# Side-chain replacements in a minibinder against a Pararhizobium NUDIX protein

The target is a NUDIX domain-containing protein from an unclassified Pararhizobium.

Target sequence: MKLTRRQKFMQTAFLTVSRFSRGMTMGVRALVVDDSQKVLLVRHTYVNGWYFPGGAIDPGEHAFAAVERELSEEAGIGLTGPPRLLSVFQNAHASVRDHVVLFHCPDWTQKRAPDVPNREIAELGFFAQDDLPADISPGTTRRLEEWRSQIDVLPVW

Starting binder sequence: SFKWTADSPKYLRRQFKKLGKGFIKEVKDDIKENQDEDGDQKLQEAKEELAEMKKIFDAYLIKLVKASQ

Co-folded model of the target and the binder:
Amino acid sequence: MKLTRRQKFMQTAFLTVSRFSRGMTMGVRALVVDDSQKVLLVRHTYVNGWYFPGGAIDPGEHAFAAVERELSEEAGIGLTGPPRLLSVFQNAHASVRDHVVLFHCPDWTQKRAPDVPNREIAELGFFAQDDLPADISPGTTRRLEEWRSQIDVLPVW
Amino acid sequence: SFKWTADSPKYLRRQFKKLGKGFIKEVKDDIKENQDEDGDQKLQEAKEELAEMKKIFDAYLIKLVKASQ
Repeated sequence: MKLTRRQKFMQTAFLTVSRFSRGMTMGVRALVVDDSQKVLLVRHTYVNGWYFPGGAIDPGEHAFAAVERELSEEAGIGLTGPPRLLSVFQNAHASVRDHVVLFHCPDWTQKRAPDVPNREIAELGFFAQDDLPADISPGTTRRLEEWRSQIDVLPVW
Repeated sequence: SFKWTADSPKYLRRQFKKLGKGFIKEVKDDIKENQDEDGDQKLQEAKEELAEMKKIFDAYLIKLVKASQ
């Protein structure tokens, strides 16, 4: 039986979901602080908690490009210098197949006001590191402590 | 089993958008190749069909995210 154009399209769309859920995946996260040493965090519309800005790496895209793209998309931030790789972590809470690359992005400017709230991002803000939101994700907290205290990072997010 | 992250629906919606551009391009190419006199109507119907499929896909993603919580 030959599939219609609609059927072929939807089959490909569902296979994309299946391939994503069964393959190795990698995302990026950005540690961004302002002049007052407040850290940039985002809250998404579809999960609880505060996280570093970031997202999945697209096919054909390297991790450094991905973190720049995500900062621009989520926060309206442009980088004025290179991201600095901090570490790569297994993101075991999400999937045994998922990894996260954390970058420190020290050189940046606000290119435009973030378009928040939107369909993906409910809130965005800079938080004092001694007054972080109560529902900050545990992995975000661990990474901030490691960075502030200059201690060895763990291999799991 | 696989658990959805905050990044999963955003990424998958982005991939769907890319696929949708290809779907519309394929329709436009067929209209041009066949020199269809009703090409504007066919293109509008394809855009409406894509919008319907987007709603189906979005609903599917929402169910997957909720099931993973």

All structures and binding outcomes here come from computation, not measurement.

## Q41E

What does Q41E, in the binder's second helix, do?

Predicted binding is essentially unchanged. Neither side chain keeps in contact with the target, so the starting design remains the parent, the best design so far.

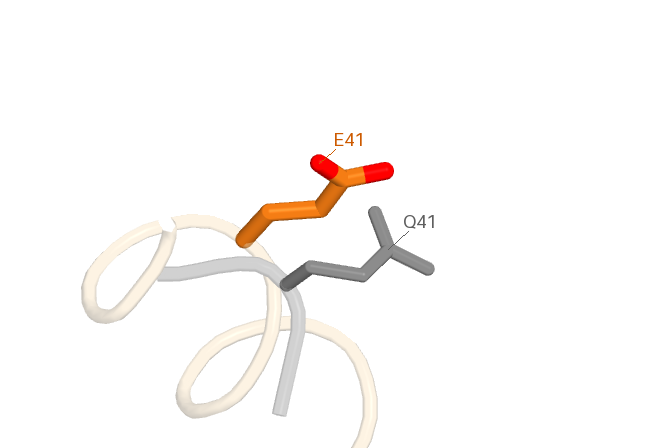
Q41E, with the old side chain gray and the new one orange; target residues, blue in close-ups, are too distant to appear. Each close-up shows one of several predicted models, with close polar atoms joined by dashes; the description keeps to bonds found in a majority of the models.

## F23M and F57M

What if each helix trades a phenylalanine for methionine, through F23M and F57M?

The mutant is predicted to bind more tightly and becomes the parent. Binder M23 keeps the ring's contacts with target R5 and F9, while position 57 shifts from target A13 and V17 to M10, A13 and F14. Flexible methionine may fit this largely hydrophobic target helix better, though neither replacement is tested alone.

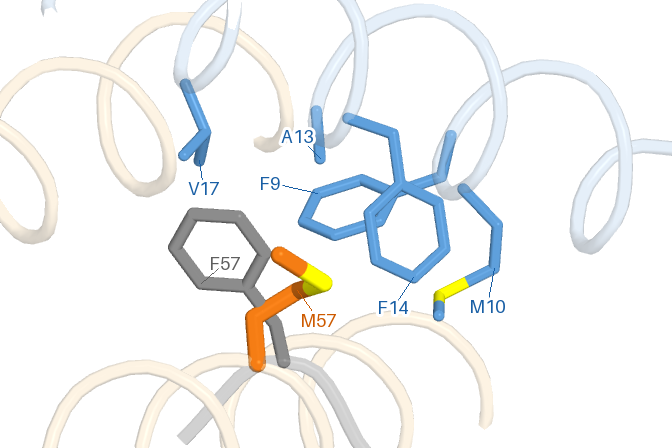
F57M beside target F9, M10, A13, F14 and V17.

## F2Y, Y11K and L19E

How does the binder fare with F2Y, Y11K and L19E?

Predicted binding is far weaker, and no reliable bound structure emerges. In the parent, loop residue F2 touches target F20 and S21, Y11 lies against target F20, A56, D58 and P59, and L19 meets target F9 and T12. Putting charges on these mostly nonpolar surfaces is a plausible cause.

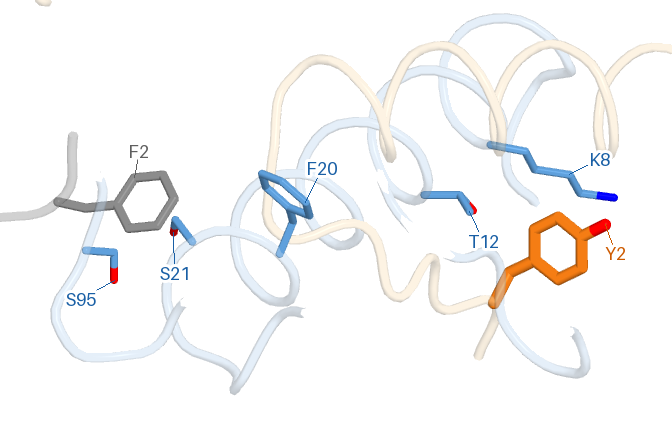
F2Y laid onto the parent's pose, near target F20, S21 and S95.

## Y11F and R14T

What comes of Y11F and R14T in the first helix?

The pair is predicted to weaken binding, and the mutant's placement is uncertain. Binder Y11 loses only its hydroxyl, but threonine probably cannot replace R14's salt bridges to target D58 and E70 or its hydrogen bond to the target A56 backbone. Either loss could matter.

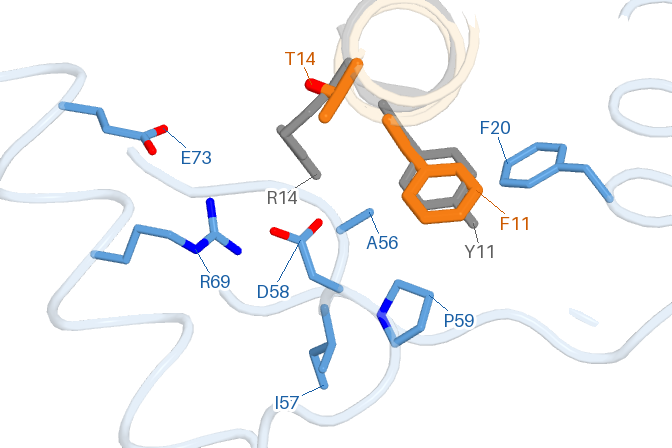
Y11F and R14T near target F20, A56, D58 and P59.

## K18R

Does K18R, in the first helix, make a difference?

Predicted binding stays about level, and the parent is kept. Both residues form a salt bridge with target D58, so either positive group seems to serve.

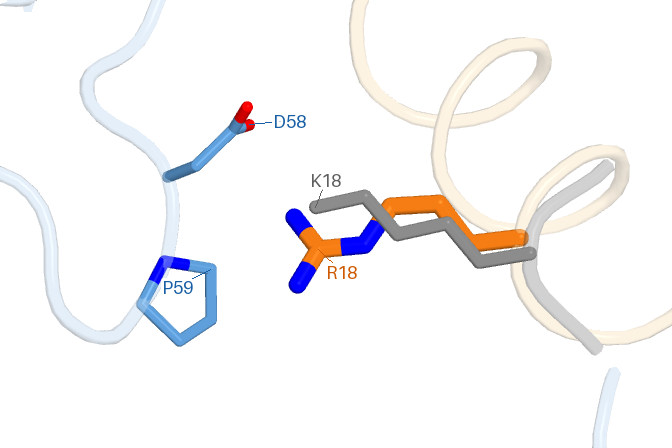
K18R beside target D58 and P59.

## F16S

What happens with F16S in the same helix?

This mutant is a far poorer predicted binder, with no dependable pose. Binder F16 rests on target A13 and V17, and a small, polar serine would probably leave that hydrophobic patch uncovered.

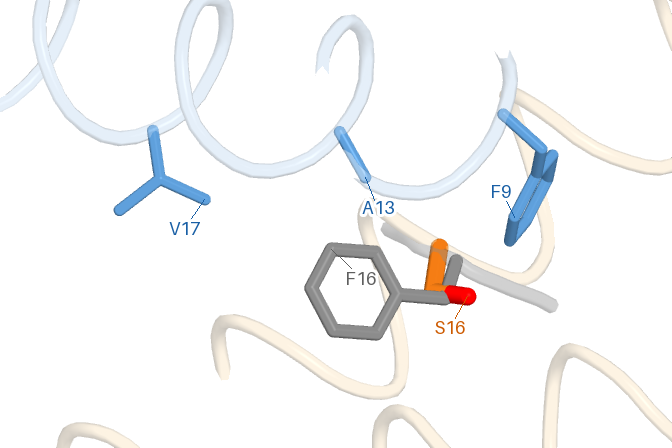
F16S with target F9, A13 and V17.

## A6V

How does A6V, at the start of the first helix, affect binding?

It is predicted to strengthen binding and is carried forward. Valine keeps alanine's contact with target H44 and its backbone hydrogen bond to target Y46, and also reaches target V47 and Y51. Its extra methyl groups appear to fill unused space.

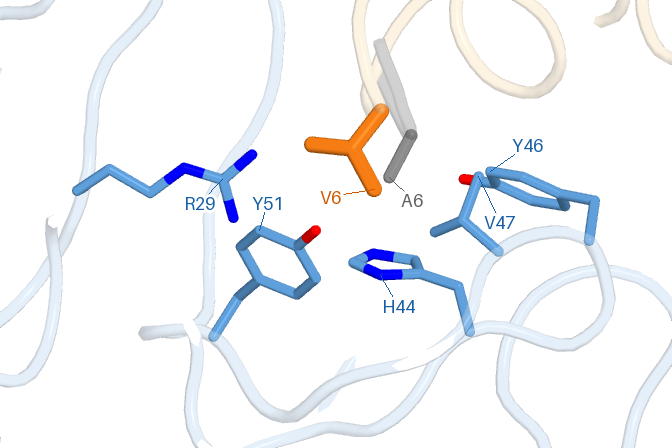
A6V among target H44, Y46, V47 and Y51.

## P9R and V27Q

What do P9R and V27Q do together in the first helix?

Predicted binding is stronger, and both pass into the parent. Where proline only leans on target Y46, arginine adds a hydrogen bond to it and a salt bridge to target E120. Binder Q27 hydrogen-bonds to target R5, which valine hardly reaches. These gains may outweigh the loss of binder V6's backbone hydrogen bond.

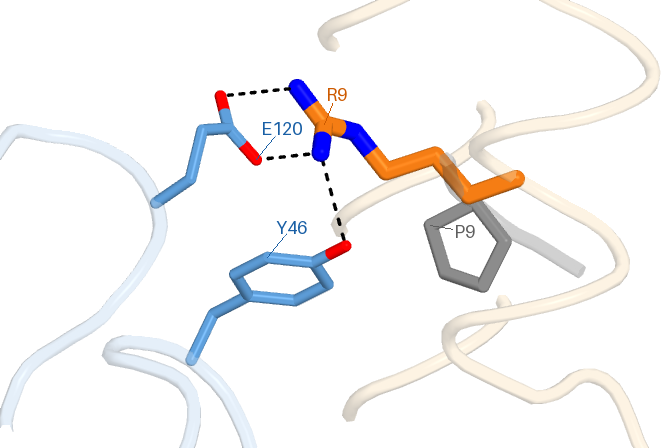
P9R with target Y46 and E120.

## K18R and M53D

What if K18R is paired with M53D in the second helix?

Predicted binding hardly moves, so neither is kept. Binder R18 forms a salt bridge with target D58, which K18 now only grazes. Binder D53 stays against target R6, F9 and M10 and gains a salt bridge to R6. Losses elsewhere, including binder E26's bridge to target K8, may cancel the gains.

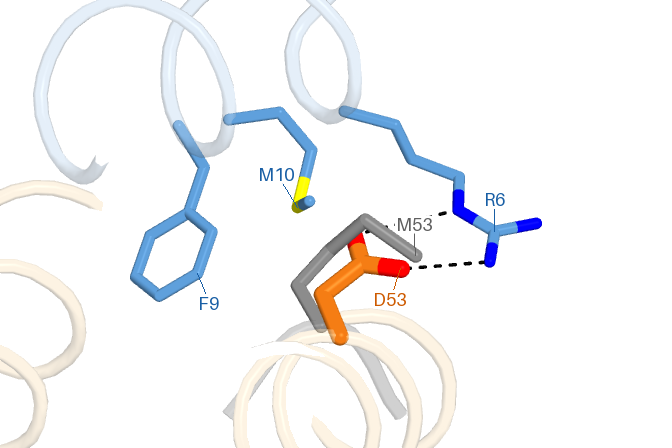
M53D beside target R6, F9 and M10.

## V6T, D7S and E26R

How does the first helix take V6T, D7S and E26R?

The mutant is predicted to bind more weakly. Binder T6 retains valine's contacts, but S7 offers target R29 a hydrogen bond in place of a salt bridge, and R26 gives up the bridge to target K8. Lost charge pairing may explain the decline.

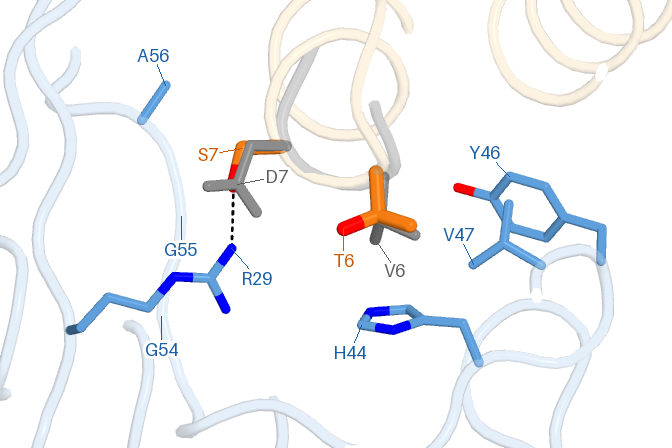
V6T and D7S near target R29, H44, Y46, V47 and G55.

## K3Y and R9Q

What follows from K3Y in the opening loop, together with R9Q?

They are predicted to weaken binding greatly. Binder Y3 keeps a backbone hydrogen bond with target A94 but loses lysine's packing against H93 and A94. Binder Q9 still touches target Y46, without the hydrogen bond or the salt bridge to target E120. Binder R14 also loses its links to target A56 and E70, so the cost may be spread widely.

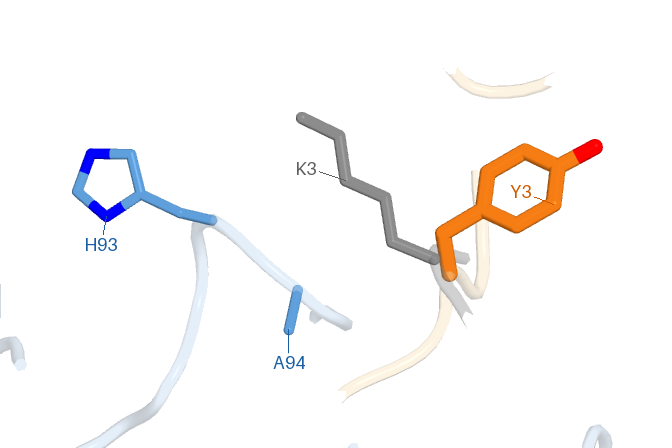
K3Y beside target H93 and A94.

## R9Y and K54M

What about R9Y with K54M in the second helix?

Predicted binding is much weaker. Binder Y9 lies against target Y46 and E120 but makes neither of arginine's polar bonds, while M54 touches target F9 as lysine does. This suggests, without isolating the cause, that bulk cannot stand in for arginine's bonds.

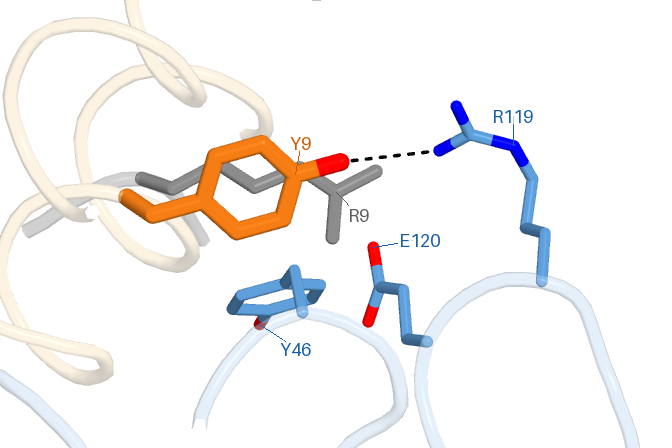
R9Y with target Y46, R119 and E120.

## K3L, K10Y and Y11I

Where do K3L, K10Y and Y11I lead?

They give a far poorer predicted binder that cannot be placed reliably. The parent's K10 pairs with target E70 and E74 and hydrogen-bonds to the target G54 backbone. Losing that charge probably hurts, though removing binder K3 and the Y11 ring may contribute.

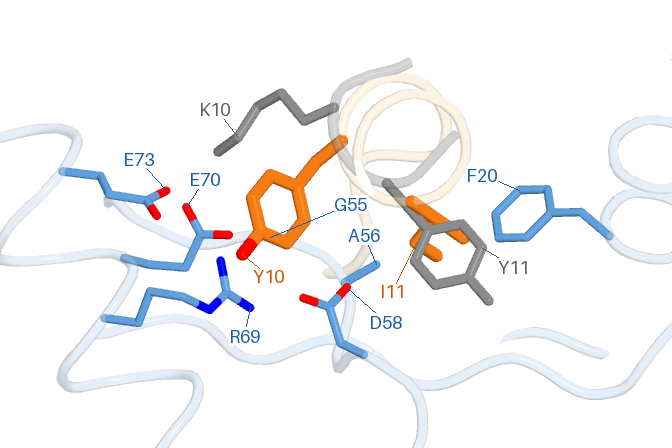
Y11I and K10Y laid onto the parent's pose, near target F20, A56, D58 and E70.

## D7E and Q15N

Do D7E and Q15N, which alter side-chain length, matter?

The mutant is predicted to bind far more weakly, and its pose is unresolved. In the parent, D7 pairs with target R29 beside G55, and Q15 touches target T16. A longer acid may crowd the first site, or a shorter amide may miss the second.

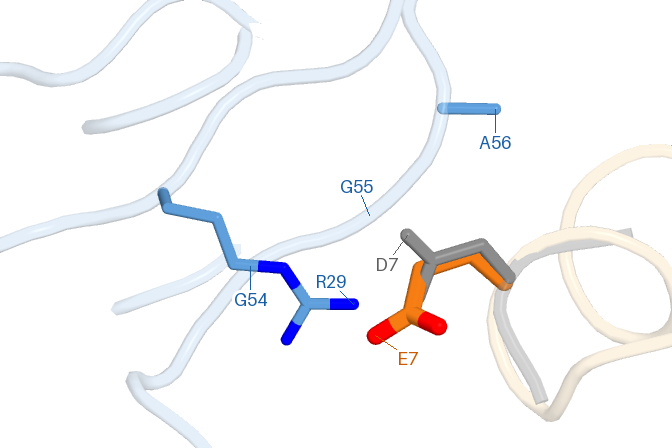
D7E laid onto the parent's pose, near target R29, G54, G55 and A56.

## K18R, Q27V and K54I

What is the effect of combining K18R, Q27V and K54I?

The result is a better predicted binder and the new parent. Binder R18 packs against target D58 and forms a salt bridge with it, V27 gives up the hydrogen bond to target R5, and I54 keeps the contact with target F9. Isoleucine may suit that aromatic ring better than lysine, and K18R alone made little difference earlier, but the contacts do not settle the credit.

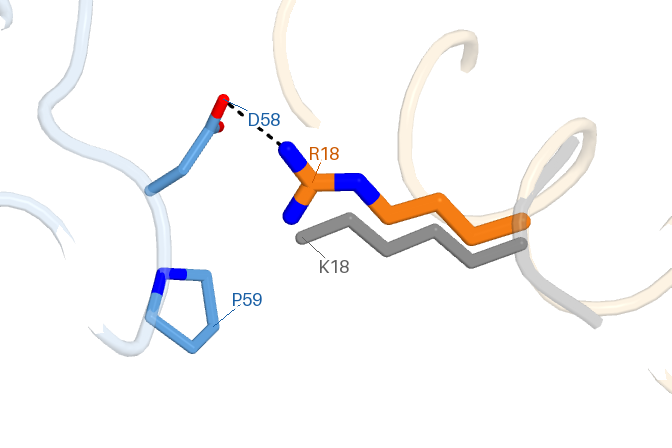
K18R next to target D58 and P59.

## K3E, D7R and R9V

How do K3E, D7R and R9V play out?

Predicted binding is far weaker, with no trustworthy pose. Arginine at binder position 7 would face the like charge of target R29, and V9 cannot pair with target E120. Reversing the charge at binder position 3, beside target A94, has a less obvious effect.

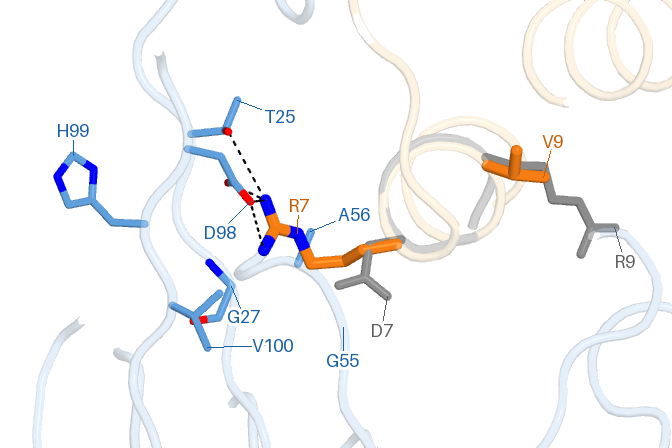
D7R and R9V near target G55, A56, D98 and H99.

## R14Y

What does R14Y do on its own?

It is predicted to weaken binding sharply, leaving the bound arrangement uncertain. Tyrosine cannot form binder R14's salt bridges to target D58 and E70. A long, positive side chain seems to suit this site despite nearby target R69.

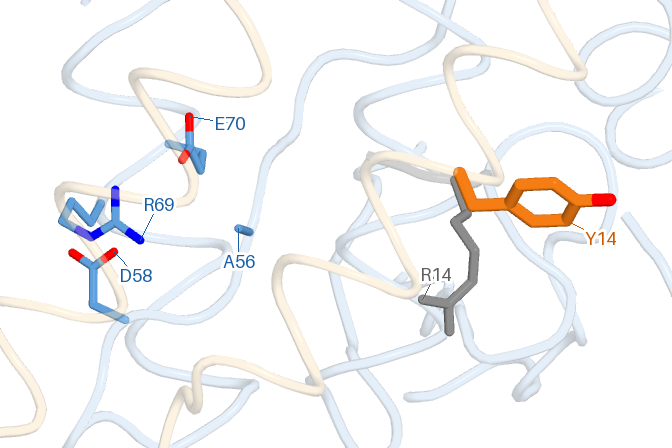
R14Y with target A56, D58, R69 and E70.

## What does this target want from a binder?

The best design carries A6V, P9R, K18R, F23M, K54I and F57M. It is predicted to bind far more tightly than the start, with a confidently modelled interface.

Final binder sequence: SFKWTVDSRKYLRRQFKRLGKGMIKEVKDDIKENQDEDGDQKLQEAKEELAEMIKIMDAYLIKLVKASQ

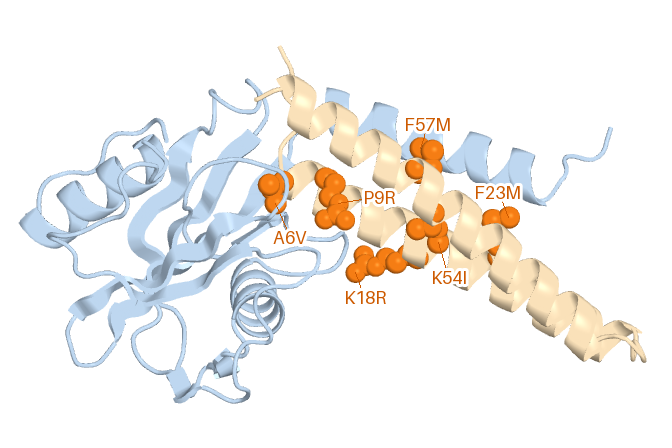
The final complex, with the target pale blue, the binder pale orange and side chains that differ from the start as orange spheres.

The predictions favor matched charges along the binder's first helix: aspartate at 7 for target R29, arginine at 9 for target Y46 and E120, lysine at 10 for target E70 and E74, and arginine at 14 for target D58 and E70. Position 18 accepts lysine or arginine.

They also favor hydrophobic cover: valine at 6 against target H44, Y46 and V47, tyrosine at 11 against target F20, and F16, L19, M23, I54 and M57 along the target helix bearing F9, M10, A13 and V17. Single replacements support the choices at binder positions 6, 14 and 16, while the others rest on combined mutants and contacts.

The predictions argue against a small polar residue at binder position 16 and against losing the charge at 14. More tentatively, they disfavor removing the charges at 7, 9 and 10, lengthening D7 or giving up the ring at 11.